How does a small helical protein hold a surface where exposed hydrocarbon lies right beside charged side chains and open backbone? Covering the greasy parts sheds water, but any polar group buried along the way needs a new partner. That was the problem posed by this site on the Defective in cullin neddylation protein from Rhabditomorpha.

The target sequence was: MVQQHQQQPPVDKYKLEKMFSVYANDLWLLIFGCPIADPRDDVGSGRIGPNGMLRLLNDLHLDPADRRVLILACKLKAQTQCEFSWEEWQQGLSALRVDSMEKLRERLQELDAELVEPAAFRELYSFTFLYGKLSSQRNLDLETALAYWKILFADKFPLLSLWEEFLLAEHGKAISRDTWNLLLDFCLTIRPDLTNYDDEGAWPVLIDQFVEYAREKLGLPRPEAAATITTS

The starting binder, an 87-residue minibinder with three helices, was: RRRLTRREREERKRRRDDDDDDDNDRIIRAAMEEVDDVLDGDDDGDGAAVRRRKLFRIKRRYGLSLNDLFELYLSYEFRRRFRRRRR

This is the structural model for those sequences.
């Protein structure tokens, strides 16, 4: 008969429309000072853009640098930074069973707590690369990548500040999807003292270079001094 | 043993580095820098009409779509708002 798990009421589409209309604006008017049709808005429903997003976050009591902003974007399958289409909003919030700001706020806290699970964190991490890059680019802008790494890793990656220093000093280029994904693997498998880093392993050159940089900066021992020395 | 040789490792690493360099990424990066300069320069007393003209000149120069220009603005806003949190 009645089960506790059947309590998810249908999402009220009119509530979703009302919520959306509070935050949607004409981004083209804000940028260009005149109305220009947004080429991505096929039906003229508008989009939540950066200013609407800021108002949304304020009403959710979220700092713009809070990772729950990325969680929201991920669950709505947002295609572009700082923006939601009506389709993304409706389908995403319906999937979350959310039709009010209070329910959304509560749901985001729950989803944030679930990120202790590695699979959930990896999903968010992988999404963020695609979300943060421009649709016409393969790679993610370095400044944007560094910002999202700070949001995603917080205190989880002790070498993060040194990684940023290294990239700015030695690399300076946009971040490939491969580099983005491998940094998470590095974070999850390599000890902060680098004692289990395999210099002969399959890590890319950029990660090898970072490890050398980090050893020097932190005064850590190099593991292979003896292999070449014995004057043989 | 099935580990990569040093030579195989170097070839794999070099290929990844080459794949990071895309002519389109380079064009968009240059356009991004110019768009950022226009948006940072709003204190020059430029009105929306002047800003629009500067942005459309950049769009023409780099062969951007209108969507490209819109995404460059959104990227700028994210990066600007994030930098403000660091001050």

Every structure here was computed, and every verdict on binding came from a prediction about the interface, with nothing measured. Each variant was built from, and compared with, the best binder so far, which we will call the working design.

## Variant 1

D21S, R79M and F82W together gave a much poorer predicted binder. The binder's Arg79 had formed a salt bridge with target Glu143, and its Phe82 had rested against target Ala65, Ala147, Lys150 and Ile151. Methionine lacks the charge and tryptophan may have been too bulky, but the model could not place this variant reliably, so both explanations remained guesses.

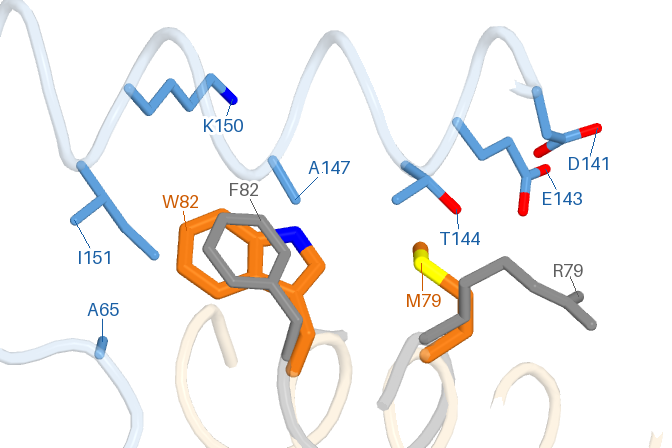
F82W and R79M are shown near target Glu143, Ala147 and Ile151, with old side chains gray, new ones orange and target residues blue. The close-ups each come from a single predicted structure, whose polar contacts are dashed; only those that persist from model to model count as bonds in the text.

## Variant 2

With R16Y, E71L and F82A, predicted binding was far weaker. Binder Arg16 had paired with target Asp178, and binder Glu71 had hydrogen-bonded to target Ser135. Neither replacement can do the same, and alanine removes the ring at 82. No trustworthy complex emerged to show which loss mattered.

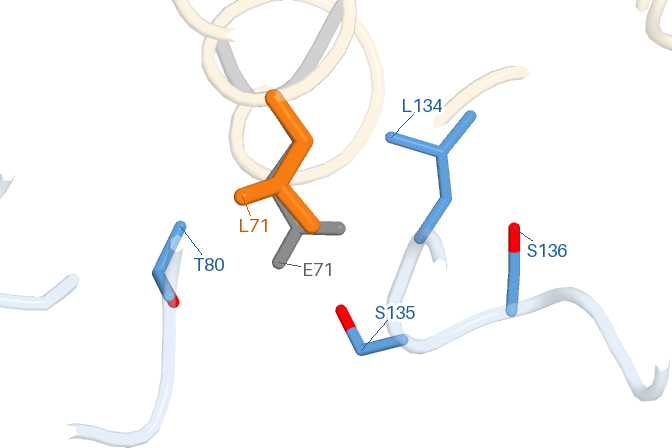
E71L is shown near target Leu134 and Ser135, with the variant laid onto the earlier pose.

## Variant 3

N67R alone made a better predicted binder. On the binder's third helix, Asn67 had hydrogen-bonded to target Arg40. The arginine instead made a hydrogen bond to target Thr80 and a salt bridge with Glu83, which apparently outweighed the nearby positive charge of target Arg47. This became the working design.

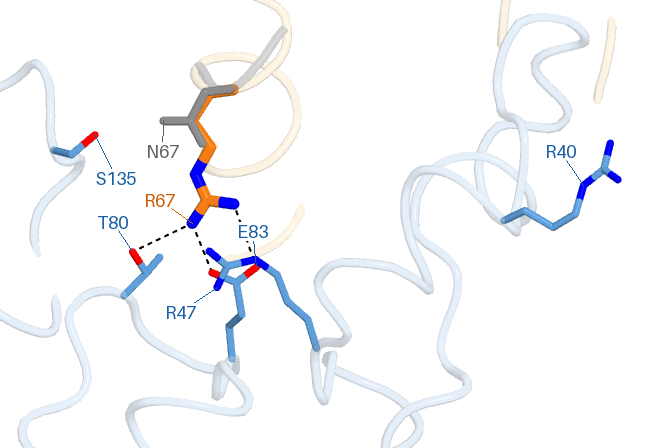
N67R is shown among target Arg40, Arg47, Thr80 and Glu83.

## Variant 4

D18E, D21R and E71L were expected to hurt badly. Binder Asp18 had no steady partner, but Asp21 had been salt-bridged to target Arg138, so arginine there would set like charges together. Leucine at 71 again removed the group that bonded to target Ser135. Either could have mattered, though the model offered no dependable pose.

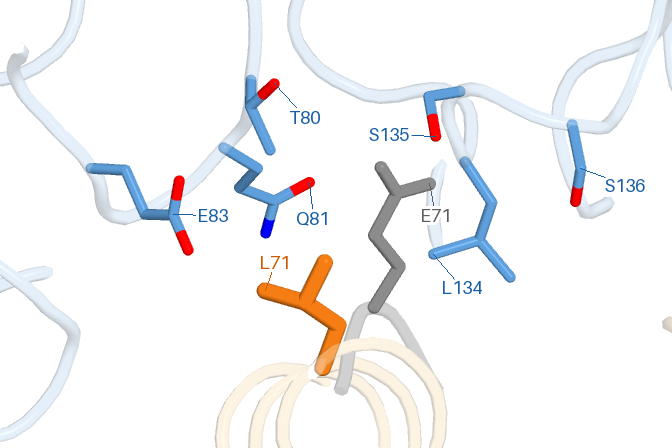
E71L is shown beside target Thr80, Ser135 and Ser136.

## Variant 5

Carrying A48P, L55E and L74F, the binder was much less likely to bind, by the model. Its Leu55 had lain against target Phe32, and its Leu74 against target Pro50 and Glu83. A carboxylate suits an aromatic face poorly, proline can disrupt a helix, and phenylalanine needs more room. With no reliable placement, these were only possibilities.

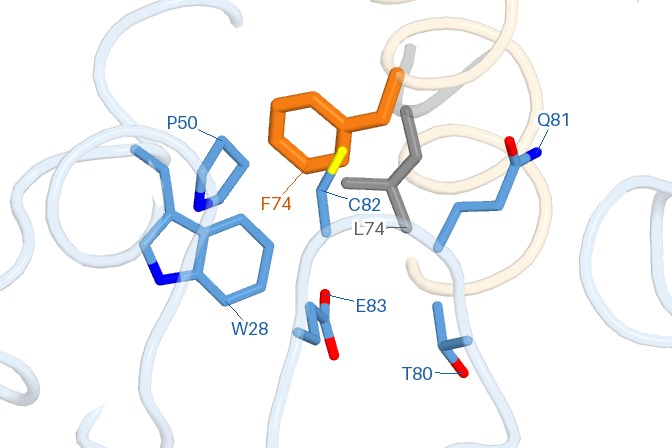
L74F is shown near target Pro50, Cys82 and Glu83.

## Variant 6

D25Q, F78S and R81V left predicted binding far weaker. Binder Phe78 had nestled among target Gln81, Cys82, Thr144, Ala147, Tyr148 and Ile151, whereas serine reached only Gln81. Valine at 81 touched target Pro64 but gave up the arginine's hydrogen bonds to Pro50 and Asn51. Glutamine at 25 lost the bond to target Asn139, and the binder shifted. The emptied pocket was a plausible cause, though not a separable one.

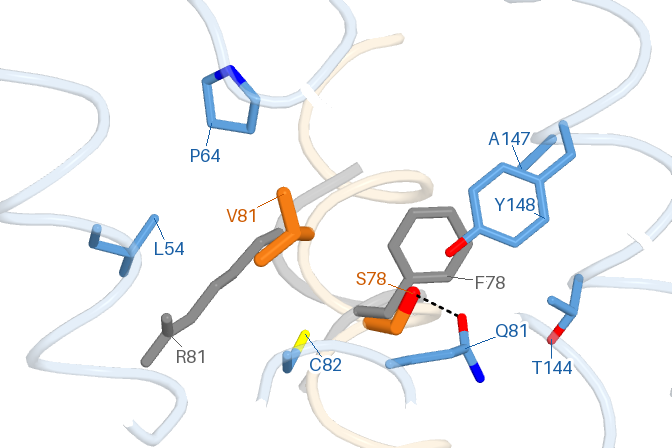
F78S and R81V are shown with target Pro64, Gln81, Ala147 and Tyr148.

## Variant 7

A much poorer predicted binder came from D25L, R52Y and L74M. Yet the binder's new Tyr52 settled against target Phe32 and Cys34, and its Met74 kept the leucine's partners while adding Cys82. Leu25 traded the hydrogen bond to target Asn139 for contact with Ala174. That lost bond may have counted, but the contacts did not readily explain so large a drop.

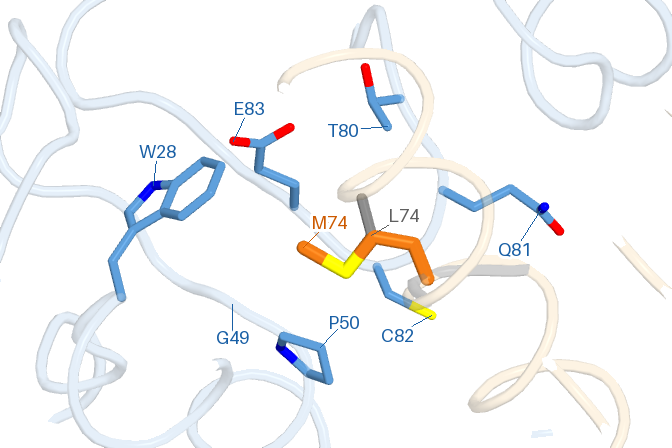
L74M is shown beside target Pro50, Cys82 and Glu83.

## Variant 8

A48W, D68H and F70L were expected to hurt. Binder Trp48 gained a hold on target Ile31, but His68 merely touched target Ser136, where aspartate had hydrogen-bonded. Leu70 stayed on target Trp28, exchanging Leu29 for Phe32, while binder Leu55 and Phe56 lost their contacts with this region. The added bulk at 48 seemingly did not repay those changes.

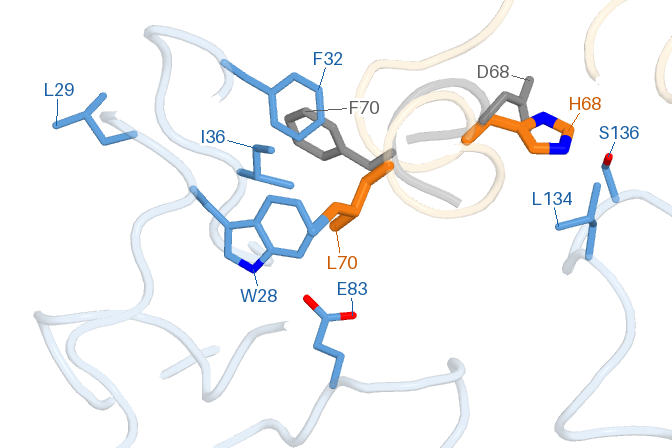
F70L and D68H are shown near target Trp28, Phe32 and Ser136.

## Variant 9

Predicted binding grew stronger with R52G, L66M and R85F. Binder Arg52 had only grazed the target; with glycine there, the backbone hydrogen-bonded to that of target Phe32. Phe85 lay on target Asp63 and Pro64, as the arginine had, and Met66 found no steady partner. The binder also shifted, bringing its Asp25 against target Asn139 and Ala174. Closer backbone approach and a ring against proline were both credible contributors, with neither isolated. All three substitutions entered the working design.

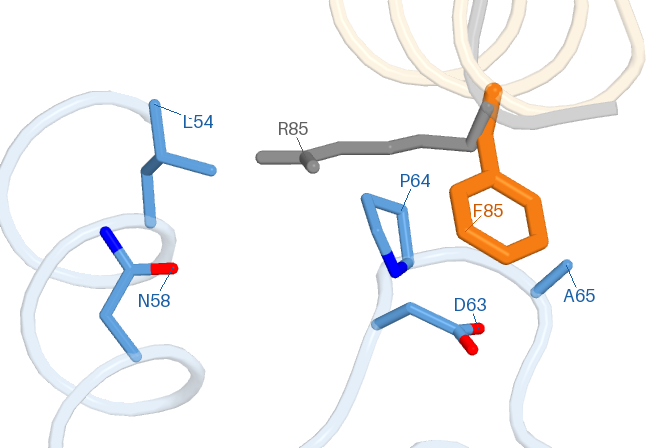
R85F is shown beside target Asp63 and Pro64.

## Variant 10

R9K left predicted binding essentially unchanged. Arg9, on the binder's first helix, had no steady partner in the working design, while lysine touched target Val205 and paired with Asp208. Such a peripheral salt bridge probably gains little over contact with water. The substitution was not kept.

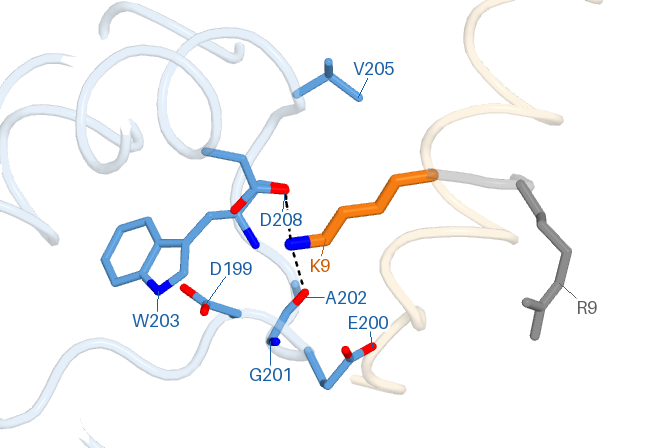
R9K is shown near target Val205 and Asp208, with the old binder laid onto the new pose.

## Variant 11

After R1M, L4F and F82Y, the binder was about as likely to bind, by the model. Its Met1 stayed clear of the target, and its Phe4 reached target Ala202. Tyr82 retained target Ala65, Ala147 and Ile151 but lost Lys150, so the ring seemed to do much the same job. None of these was carried forward.

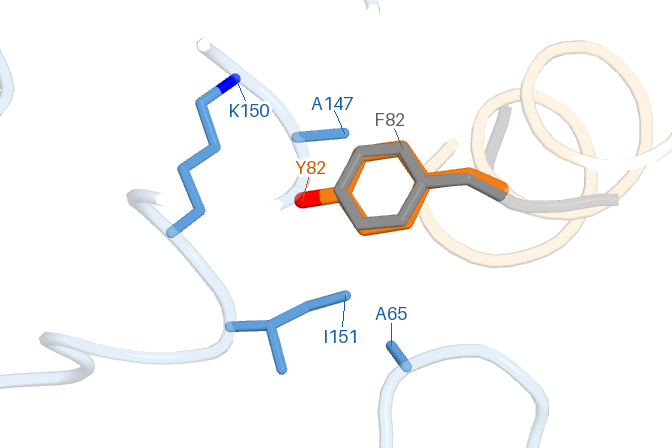
F82Y is shown among target Ala65, Ala147, Lys150 and Ile151.

## Variant 12

E11R, R51L and F78Y produced a far poorer predicted binder. Binder position 11 had no steady contact either way. Leu51 could not replace the arginine's hydrogen bonds to the backbone of target Leu30 and Ile31. Tyr78 kept target Gln81 and Tyr148 and gained Cys82, but lost Thr144, Ala147 and Ile151, perhaps because the pocket could not accommodate a hydroxyl.

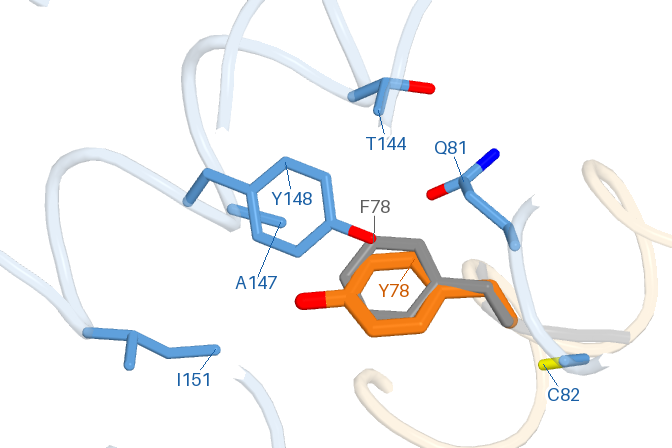
F78Y is shown with target Gln81, Thr144, Tyr148 and Ile151.

## Variant 13

Under R7E, R51V and F70L, predicted binding was weaker. Binder residue 7 remained without a partner, and Val51 only brushed target Ile31, again forfeiting the backbone hydrogen bonds. Leu70 held target Trp28 but swapped Phe32 for Val43. Both variants with Leu70 had fared worse, suggesting a preference for the ring, although each carried other substitutions.

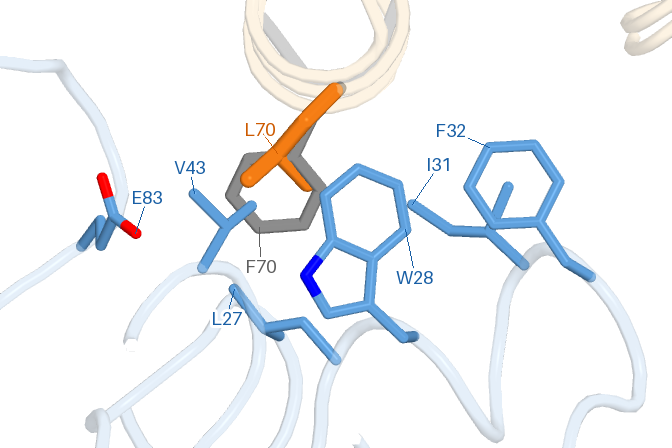
F70L is shown near target Trp28, Phe32 and Val43.

## Variant 14

F82Y by itself made no appreciable difference to predicted binding. The pose shifted, but the binder's tyrosine again lay on target Ala65, Ala147 and Ile151 without Lys150. This position evidently tolerated a hydroxyl, and the working design kept its phenylalanine.

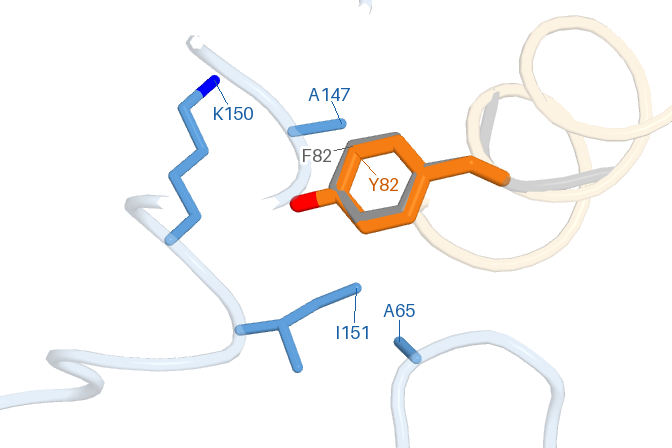
F82Y is shown against target Ala65, Ala147 and Ile151.

## Variant 15

E77M made the binder less likely to bind, by the model. Glutamate and methionine both touched target Pro50, so the local contacts did not explain it. Farther away, binder Asn24 exchanged its hydrogen bond to target Gln137 for one to the Ser136 backbone, and binder Asp25 lost its packing on Asn139 and Ala174. The glutamate may have helped to position the binder.

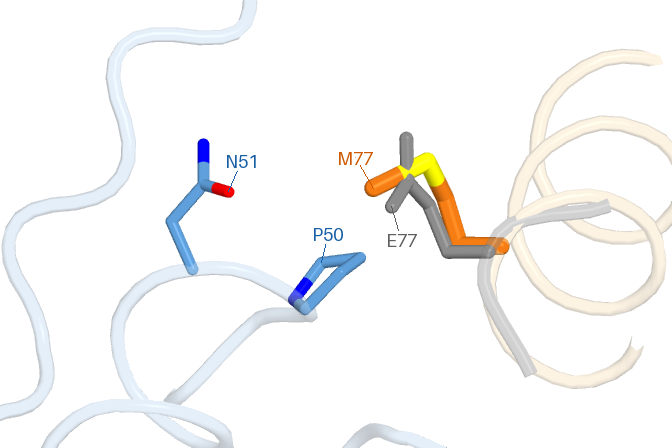
E77M is shown beside target Pro50 and Asn51.

## Variant 16

D22N, Y73R and F78Y were expected to hurt severely. Binder Asp22 had paired with target Lys173, and binder Tyr73 had covered target Ile31 and Pro50. The substitutions neutralized the former, put charge on a nonpolar patch and again added a hydroxyl at 78. The model found no convincing pose, leaving their shares unknown.

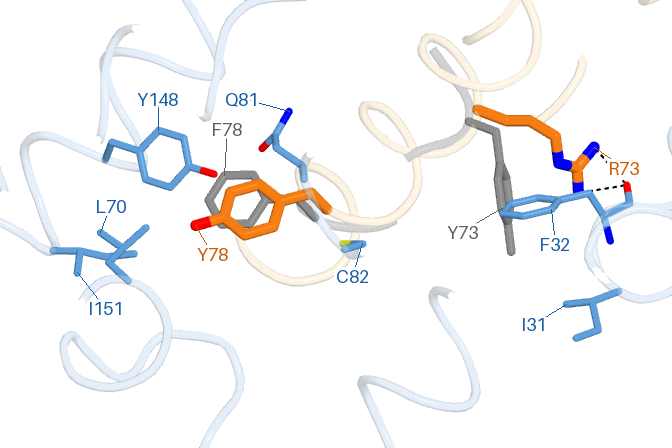
F78Y and Y73R are shown near target Ile31, Gln81, Tyr148 and Ile151.

## The resulting design

The best design was variant 9, combining N67R, R52G, L66M and R85F. It was a far better predicted binder than the start, with a confidently modelled interface.

Its sequence was: RRRLTRREREERKRRRDDDDDDDNDRIIRAAMEEVDDVLDGDDDGDGAAVRGRKLFRIKRRYGLSMRDLFELYLSYEFRRRFRRFRR

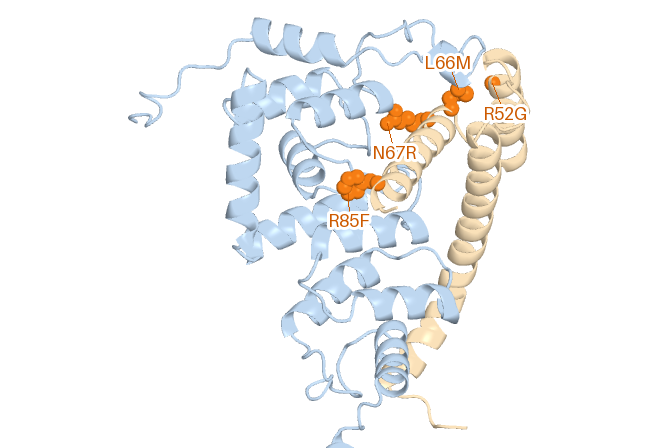
The final complex is shown with the target pale blue, the binder pale orange and the side chains that differ from the start as orange spheres.

So what did this target want? The predictions favored a third helix presenting nonpolar side chains: Phe78 among target Thr144, Ala147, Tyr148 and Ile151, phenylalanine or tyrosine at 82 beside it, Phe70 on target Trp28 and Phe32, and Tyr73 and Leu74 on target Pro50. Binder Leu55 and Phe85 extended that cover to target Phe32 and Pro64.

Around this core, they favored matched polar groups. The clearest evidence was for binder Arg67, reaching target Thr80 and Glu83, and for keeping binder Glu77. The best design also set Glu71 on target Ser135, Asp68 on Ser136, Arg79 by Glu143 and Arg81 by Asn51. Its Arg51 and Gly52 met the target's backbone at Leu30 to Phe32, and its acidic residues at 21, 22 and 25 met target Arg138, Lys173 and Asn139.

The predictions argued against shrinking or hydroxylating binder Phe78, and against trading the hydrogen-bonding side chains at 25, 51, 71 or 81 for hydrocarbon, though those warnings came from combined substitutions. Extra contacts near the binder's amino terminus brought no predicted gain.